# Nanobody mutations against an IS200-like transposase

The target is the Transposase IS200 like protein from Planctomycetota.

Target sequence: MPRSARASAGGYCYHVMNRGNARAEVFHKPADFEAFLAIAAEAMVRVPMRVLAYCLLPNHFHLVLWPREDGDLSRWMHWLMTSHVRRYLRHYHSSGHVWQGRFKAFPIQEDEHLLRVIRYVERNALRAGLAERAEAWPWSSLRTFADGPALDPGPAPRGADWLAFVNAPMTDAELAAIRLSVKRDRPYGADAWTRDTARLLGLEYSLQPRGRPRRVRVEDAVGEDDTTQTT

Starting nanobody, numbered sequentially along the chain: QVQLVESGGGMVQPGGSLRLSCAASGFSFELYFMSWVRRAPGKGPEWVSTIRPVDGKTSYAESVEGRFTISRDNAKNTLYLQMNSLKPEDTALYYCAKRNGDENERITYYWGQGTQVTVSS

The two are predicted to dock like this:
């Protein structure tokens, strides 16, 4: 499904990611990560953006962004990705697609849900086995890069023991909930907020149940919830 | 597409030295943990040494510390193990290993074919 323009509305915090074409690595050496971060900082001069967190890995990136105005997310990301691709193709003397497609994004409720997503992002290199502690990976927002984007603290305060929280393992349930949002562009928040935000932003398709792709009969959809509780 | 090709093994007398090499391709070599692992006759795999990406910090099994040195040449995509003061118990098939992780925080490795080191008295 194509991503709707309403997923780029201003005033929301978003998780944003993209992945290399065919899952190929796109950052091959320290200088590649540094160039991407410098381009992100330059993009902030061109289009207003508040950057709350990031983590760059060899074959993908995660960003947490807080655009002010409608369209700022799309314009900022377009400038960043276009400039990165131009630098990449020139630098490596190559052609063709660098990234798998358009970036994916989902809105995040501006409370503890936002902190969970920032933790998920900043823990990514530890999770990928690229570092033994989250802060040891140089290309995340835990390690300020001088030529990179200035970080905004965001609408939700981090706790005093932030590094301990980021380095603590996430439960399977926590990971599954965030990964559902990554896969479907599903708003990440409390149930009511998620439904309201999906409706307001045209993301209702992201709320559809998984695992039943054929036509759902009414009796199949209604009866299952009552029986799971009694056993 | 990950390929790891070890070389530099051979037969050497106790107290001698060898330098192992591992030619790497199919991944961005300098961004990954690289390790040496060995398998002695009749024994399971034994971790020997690891070198970290970025800061290049090294670590060694107690049995080889002070005698072996791991290093990497990122320009040549090559991992090295300098082995000094070799002992008969160092006789083993030596593997180069690339660390990976999956999204469930499980550490896995790609292995090379290994190069034989034999220390005979």
């Amino acid at each position: 499904m194509p991503r709707s323009a309403r997923a780029s509305a201003g005033g929301y915090c978003y998780h944003v990611m993209n992945r290399g074409n065919a899952r190929a690595e796109v950052f091959h050496k320290p200088a590649d990560f540094e160039a991407f971060l410098a381009i992100a900082a330059e993009a902030m001069v061109r289009v207003p953006m508040r950057v709350l967190a990031y983590c760059l890995l060899p074959n993908h990136f995660h960003l947490v962004l807080w655009p002010r105005e409608d369209g700022d997310l799309s314009r900022w990301m377009h400038w960043l990705m276009t400039s990165h691709v131009r630098r990449y193709l020139r630098h490596y003397h190559s052609s063709g697609h660098v990234w798998q497609g358009r970036f994916k994004a989902f809105p995040i409720q501006e409370d503890e849900h936002l902190l969970r997503v920032i933790r998920y992002v900043e823990r990514n290199a530890l999770r990928a086995g690229l570092a033994e502690r989250a802060e040891a990976w140089p290309w995340s927002s835990l390690r300020t890069f001088a030529d990179g984007p200035a970080l905004d603290p965001g609408p939700a305060p981090r706790g005093a023991d932030w590094l301990a929280f980021v380095n603590a393992p996430m439960t399977d349930a926590e990971l599954a909930a965030i990964r559902l949002s990554v896969k479907r562009d599903r708003p990440y928040g409390a149930d009511a907020w998620t439904r309201d935000t999906a409706r307001l932003l045209g993301l209702e398709y992201s709320l559809q149940p998984r695992g039943r792709p054929r036509r759902v009969r009414v009796e199949d959809a209604v009866g299952e919830d009552d029986t799971t509780q009694t056993t | 597409q990950v390929q790891l090709v070890e070389s530099g093994g051979g037969m050497v007398q106790p107290g001698g030295s060898l330098r192992l090499s591992c030619a790497a391709s199919g991944f961005s070599f300098e961004l990954y943990f690289m390790s040496w692992v060995r398998r002695a006759p009749g024994k399971g795999p034994e971790w020997v040494s690891t070198i970290r990406p970025v800061d290049g910090k090294t670590s060694y099994a107690e049995s080889v510390e002070g005698r072996f040195t791991i290093s990497r040449d990122n320009a040549k995509n090559t991992l090295y193990l300098q082995m000094n003061s070799l002992k008969p118990e160092d006789t083993a098939l030596y593997y180069c290993a690339k660390r990976n992780g999956d999204e469930n925080e499980r550490i896995t490795y790609y292995w090379g074919q290994g190069t034989q080191v034999t220390v005979s008295s």

Every structure here, and every gain, loss or neutral effect, is a computational estimate rather than a measurement.

## 1. Y32F, G101L, E105N

Combining Y32F in CDR1 with G101L and E105N in CDR3 is predicted to weaken binding severely. In the starting binder, Y32 hydrogen-bonds to target E25, G101 makes a backbone hydrogen bond with target A128, and E105 forms a salt bridge with target R123. Removing a hydroxyl and a charge while replacing a flexible glycine could disturb all three, but the variant cannot be placed reliably. The starting design remains the baseline.

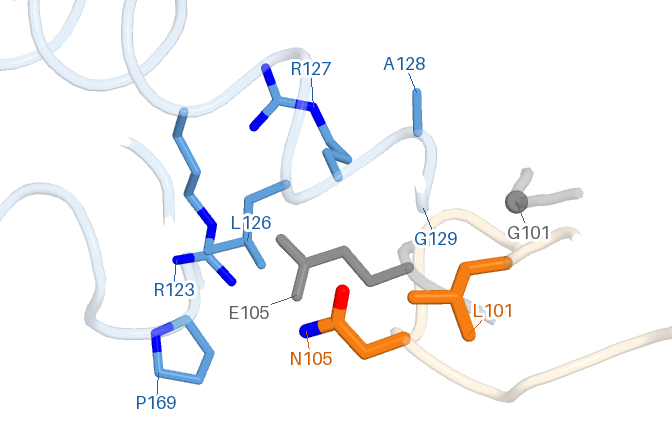
E105N and G101L are overlaid on the earlier pose near target R123, R127 and A128, with old side chains gray, new ones orange and target residues blue. Throughout, dashed lines are the polar contacts of just the one model drawn; the discussion ignores those that don't recur across predictions.

## 2. S28T, D102N, E105D

With S28T, D102N and E105D, predicted affinity falls steeply, and no dependable pose emerges. Binder S28 hydrogen-bonds to target E25 and H28, where threonine's extra methyl may not fit. Aspartate at binder position 105 may be too short to reach target R123, while binder D102 has little contact to lose.

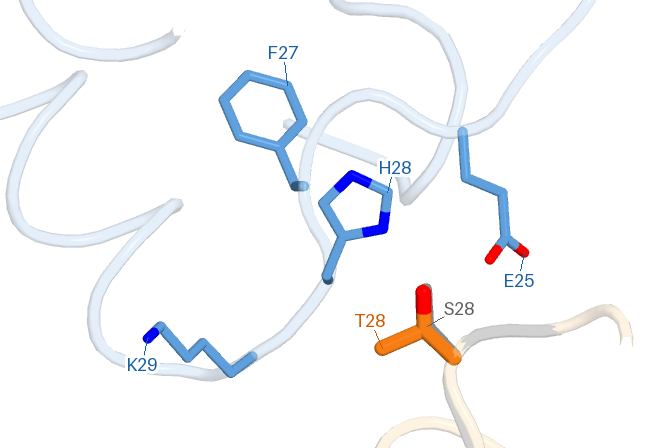
S28T is overlaid on the earlier pose beside target E25 and H28.

## 3. E30M, V54F

E30M in CDR1 and V54F in CDR2 are together predicted to strengthen binding. Binder M30 rests against target K29 and P30, as the glutamate did. Binder F54 keeps valine's contacts with target P138 and W139 and adds W137, although binder L31 loses touch with target W139. More nonpolar packing may explain the gain, and both mutations enter the baseline.

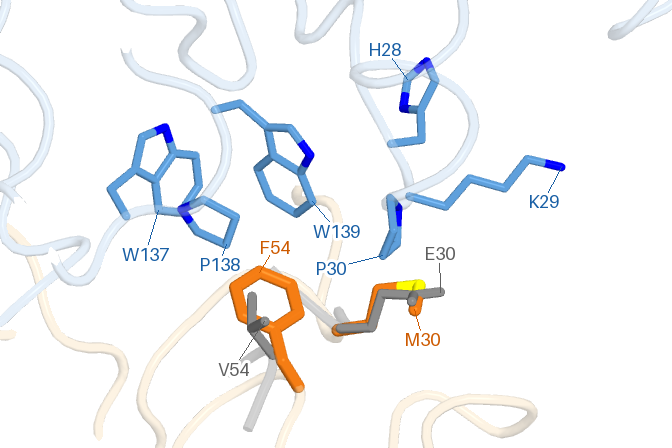
V54F and E30M appear with target K29, P30 and W137 through W139.

## 4. F33Y, F54I, N104E

The trio F33Y, F54I and N104E is predicted to be tolerated, with no real gain. Binder Y33 adds a hydrogen bond to the target E132 backbone, and E104 pairs with target R19 and R23. However, binder I54 gives up target W137, and the pose shifts, with binder G101 and E105 losing their bonds to target A128 and R123. The gains and losses may cancel, and the baseline stands.

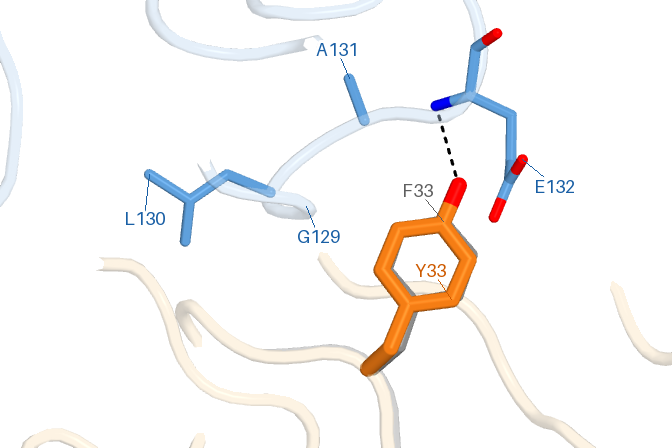
F33Y is shown against target G129 through E132.

## 5. F29V, F54V, T108S

Predicted affinity after F29V, F54V and T108S rises sharply. The restored binder V54 touches target P138 and W139, while binder positions 29 and 108 make no consistent target contact before or after. Elsewhere, binder Y32 gains target P58, S28 moves its hydrogen bond with target H28 to that residue's backbone, and M30 loses target K29.

These small changes do not readily explain so large a gain, though the loops may settle differently. This variant, still carrying M30, becomes the baseline.

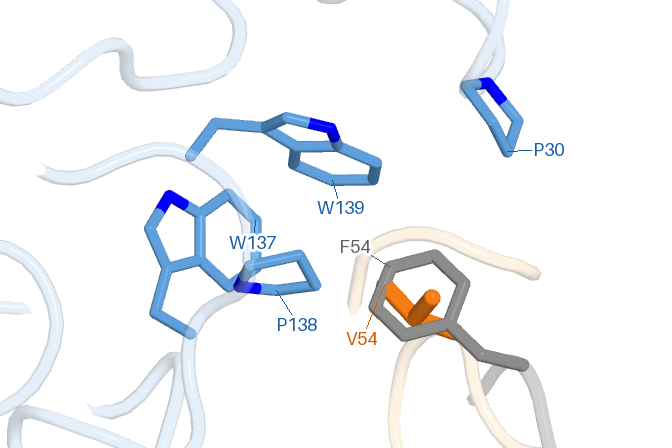
F54V is shown with target W137, P138 and W139.

## 6. S28A, E103D

Pairing S28A with E103D is predicted to weaken binding. Binder A28 keeps its backbone hydrogen bond to target E25 but lacks serine's hydroxyl bonds to target E25 and H28. In CDR3, the baseline's E103 hydrogen-bonds to target H60 and H62. The shorter D103 loses target H62 while gaining N124 and a salt bridge with R127. Those additions, plus a bridge from binder D102 to target R23, apparently fail to compensate.

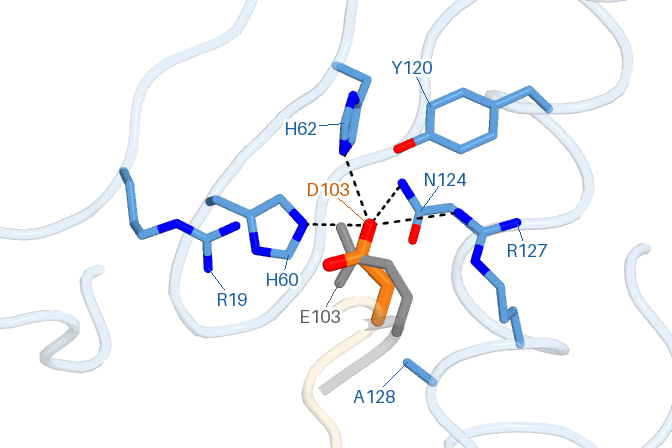
E103D appears among target H60, H62, N124 and R127.

## 7. L31A, D102F, N104W

L31A, D102F and N104W are predicted to be very damaging as a set, and the binder's placement becomes uncertain. Binder L31 nestles against target H28, F33 and P58, a space alanine probably cannot fill. N104W also removes the amide that hydrogen-bonds to target R179, and two new aromatics may crowd CDR3.

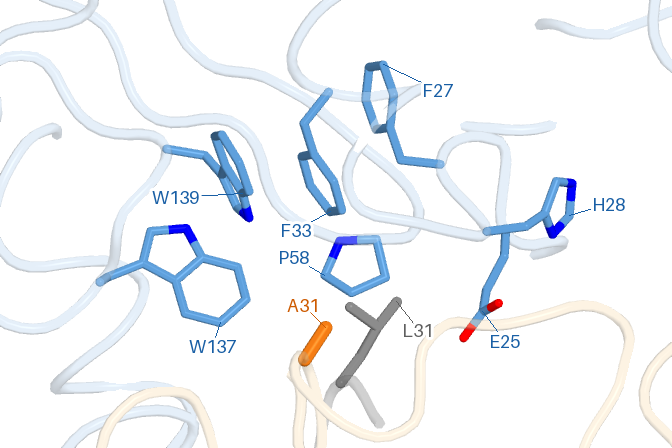
L31A is shown with target H28, F33 and P58.

## 8. V54N, N100R, E103R

On introducing V54N, N100R and E103R, predicted affinity decreases greatly. The polar binder N54 keeps target W139 but loses P138. Binder R103 gives up the bonds to target H60 and H62 and brings a positive charge near target R179, which likely repels it. The pose shifts, and a new hydrogen bond from binder R100 to the target's terminal T231 does not rescue the variant.

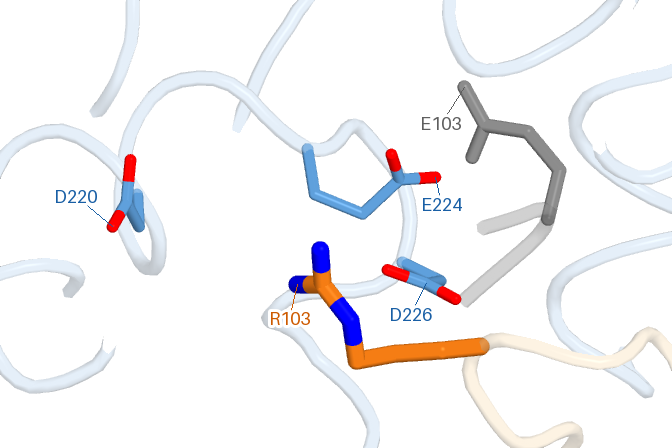
E103R appears near target D220, E224 and D226, with the old binder overlaid on the new pose.

## 9. L31H, F33P, E103Y

The variant carrying L31H, F33P and E103Y is predicted to weaken binding drastically. Without a trustworthy pose, only the old contacts offer clues. Histidine makes binder position 31 more polar, proline removes the ring lying along target G129 through E132, and tyrosine replaces the carboxylate serving target H60 and H62. Any of these could contribute.

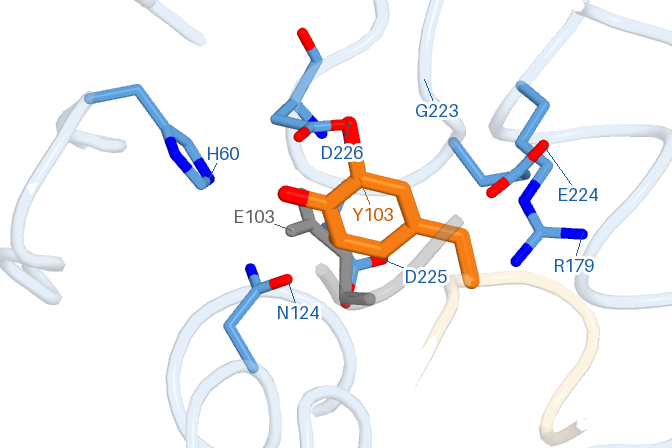
E103Y is shown with target H60, N124 and R179.

## 10. F33Y, E103Y

With F33Y and E103Y, predicted affinity falls a long way. Binder Y33 retains most of its loop packing. Binder Y103 keeps the backbone bond to target R179 and leans against it, but loses target H60, H62, R127 and A128. Since F33Y is part of the neutral variant 4, E103Y is the likelier cause, though it is not tested alone.

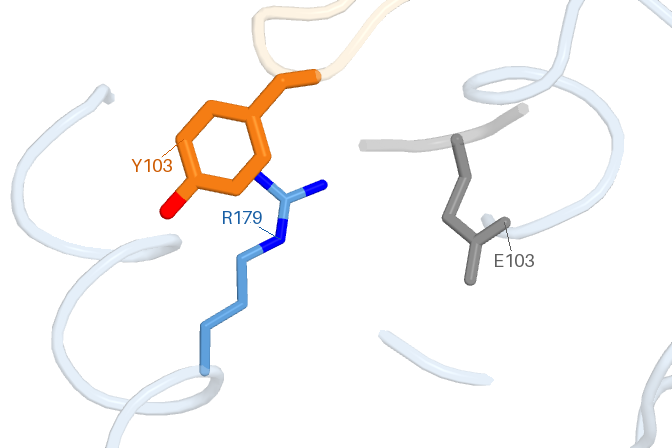
E103Y appears beside target R179, with the old binder overlaid on the new pose.

## 11. F27S, R99K, N104Y

F27S, R99K and N104Y leave predicted affinity essentially unchanged. Binder position 27 only grazes target E25 either way. Binder K99 still touches target G129 but loses arginine's hydrogen bond there and its salt bridge with target E132. Binder Y104 trades a hydrogen bond for packing against target R19 and R179, and binder D102 gains a bridge to target R19, perhaps offsetting the losses. None of the mutations is kept.

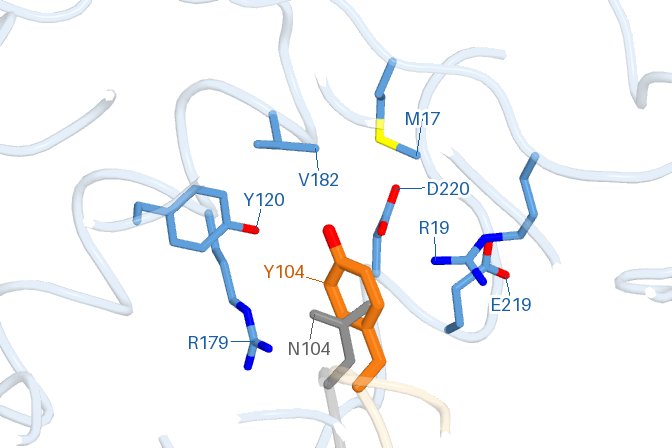
N104Y is shown with target R19, Y120 and R179.

## 12. F27R, S28K, P53Q

Together, F27R, S28K and P53Q are predicted to be highly damaging, leaving no credible docking arrangement. Binder F27 and P53 have only marginal target contacts, so the clearest suspect is a long lysine displacing serine's hydrogen bonds to target E25 and H28. Altered loop shapes could also matter.

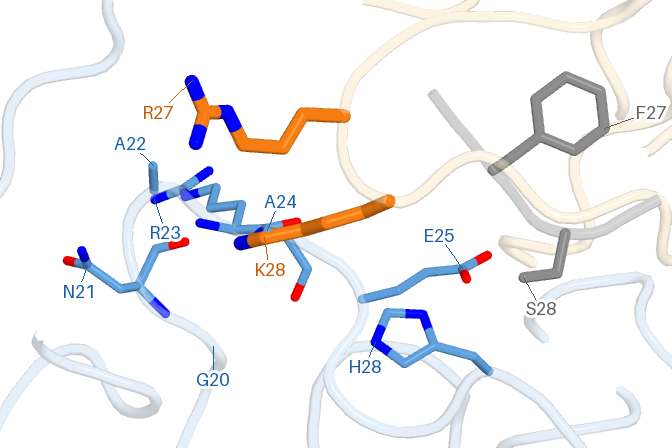
S28K and F27R are overlaid on the earlier pose near target R23, E25 and H28.

## 13. F27Y, F33W, D102S

For F27Y, F33W and D102S, predicted affinity decreases markedly. Binder positions 27 and 102 remain peripheral. Binder W33 gains hydrogen bonds to the backbone of target G129 and L130 but stops packing against G129 and A131. The larger ring may fit this loop less well despite the extra bonds.

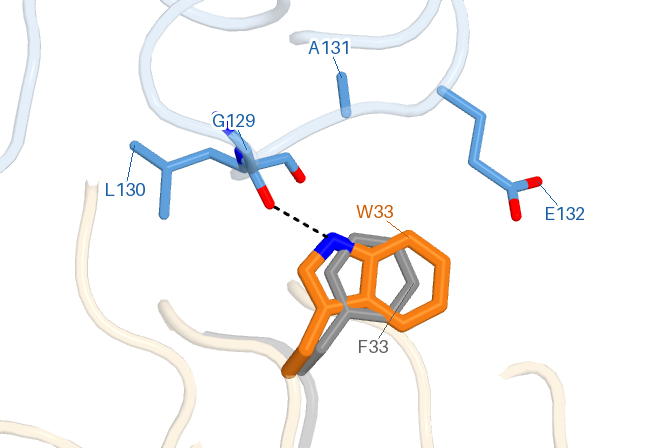
F33W is shown against target G129 through E132.

## 14. F33R, D102Y

F33R plus D102Y is predicted to weaken binding substantially, and the model finds no convincing pose. Arginine might seem a natural partner for target E132, but it probably cannot reproduce the phenyl ring's packing along target L130 and A131. Added bulk at binder position 102 may contribute too.

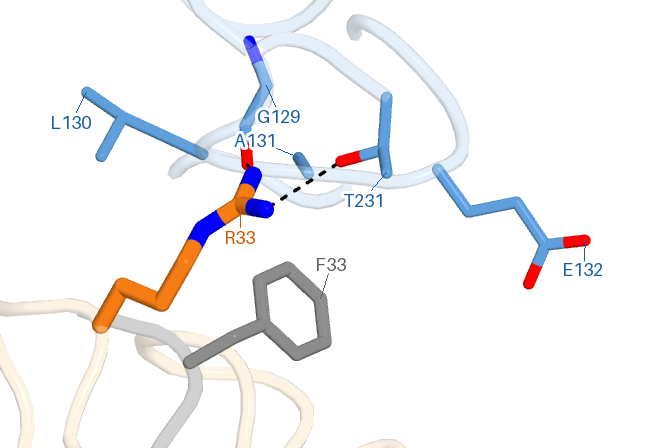
F33R appears with target G129 through E132 and T231.

## 15. R99T, N100F

The CDR3 mutations R99T and N100F are predicted to be strongly damaging. The short binder T99 scarcely reaches target G129 and loses the bridge to E132, while binder F100 merely brushes target A128. The pose shifts, costing packing at target H28 and P138. Variant 11 loses the same bridge without a net penalty, so reduced reach or the new aromatic may matter more.

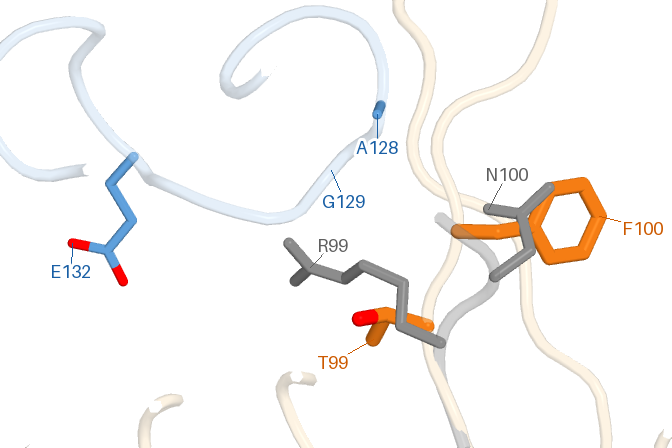
R99T and N100F are shown with target A128, G129 and E132.

## 16. S28H, L31V

With S28H and L31V in CDR1, predicted affinity falls heavily. Both residues now touch target K29 and P30, with binder position 28 losing target E25 and position 31 losing target H28 and P58. The shifted pose creates some contacts, but binder Y32 leaves target L130 and binder F33 leaves target A131 and E132. The original pair may help align the whole loop.

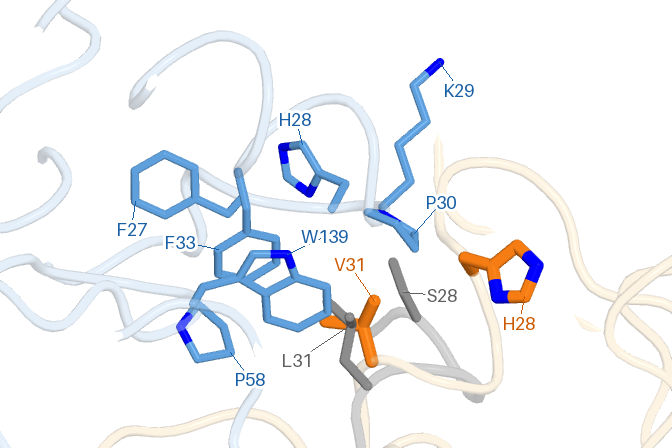
L31V and S28H appear with target H28, K29, P30, F33 and P58.

## The best design and what the target favors

Variant 5 is predicted to be best overall, with a large increase in predicted affinity over the start and a confidently modelled interface. Its net mutations are F29V, E30M and T108S.

Final sequence: QVQLVESGGGMVQPGGSLRLSCAASGFSVMLYFMSWVRRAPGKGPEWVSTIRPVDGKTSYAESVEGRFTISRDNAKNTLYLQMNSLKPEDTALYYCAKRNGDENERISYYWGQGTQVTVSS

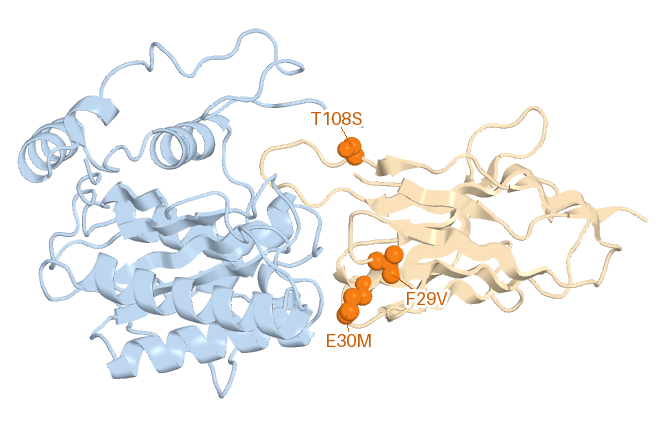
The whole complex shows the target in pale blue, the binder in pale orange and side chains differing from the start as orange spheres.

Because mutations come in groups, preferences at single positions are inferences. In the binder's CDR1, the predictions favor a small hydroxyl at 28 for target E25 and H28, leucine at 31 for target F33 and P58, tyrosine at 32 for target E25, and a phenyl-sized ring at 33 along target G129 through E132. Methionine at binder position 30 covers target P30, and a compact valine at 54 suffices for target P138 and W139.

In CDR3, they favor a long basic side chain at 99 near target G129 and E132, and glutamate at 103 to reach target H60 and H62. Binder position 104 appears more forgiving, and V29 and S108 are worth retaining despite their lack of steady contact. The predictions argue against enlarging binder position 28, shrinking 31, putting tryptophan or a nonaromatic residue at 33, or removing the negative charge at 103.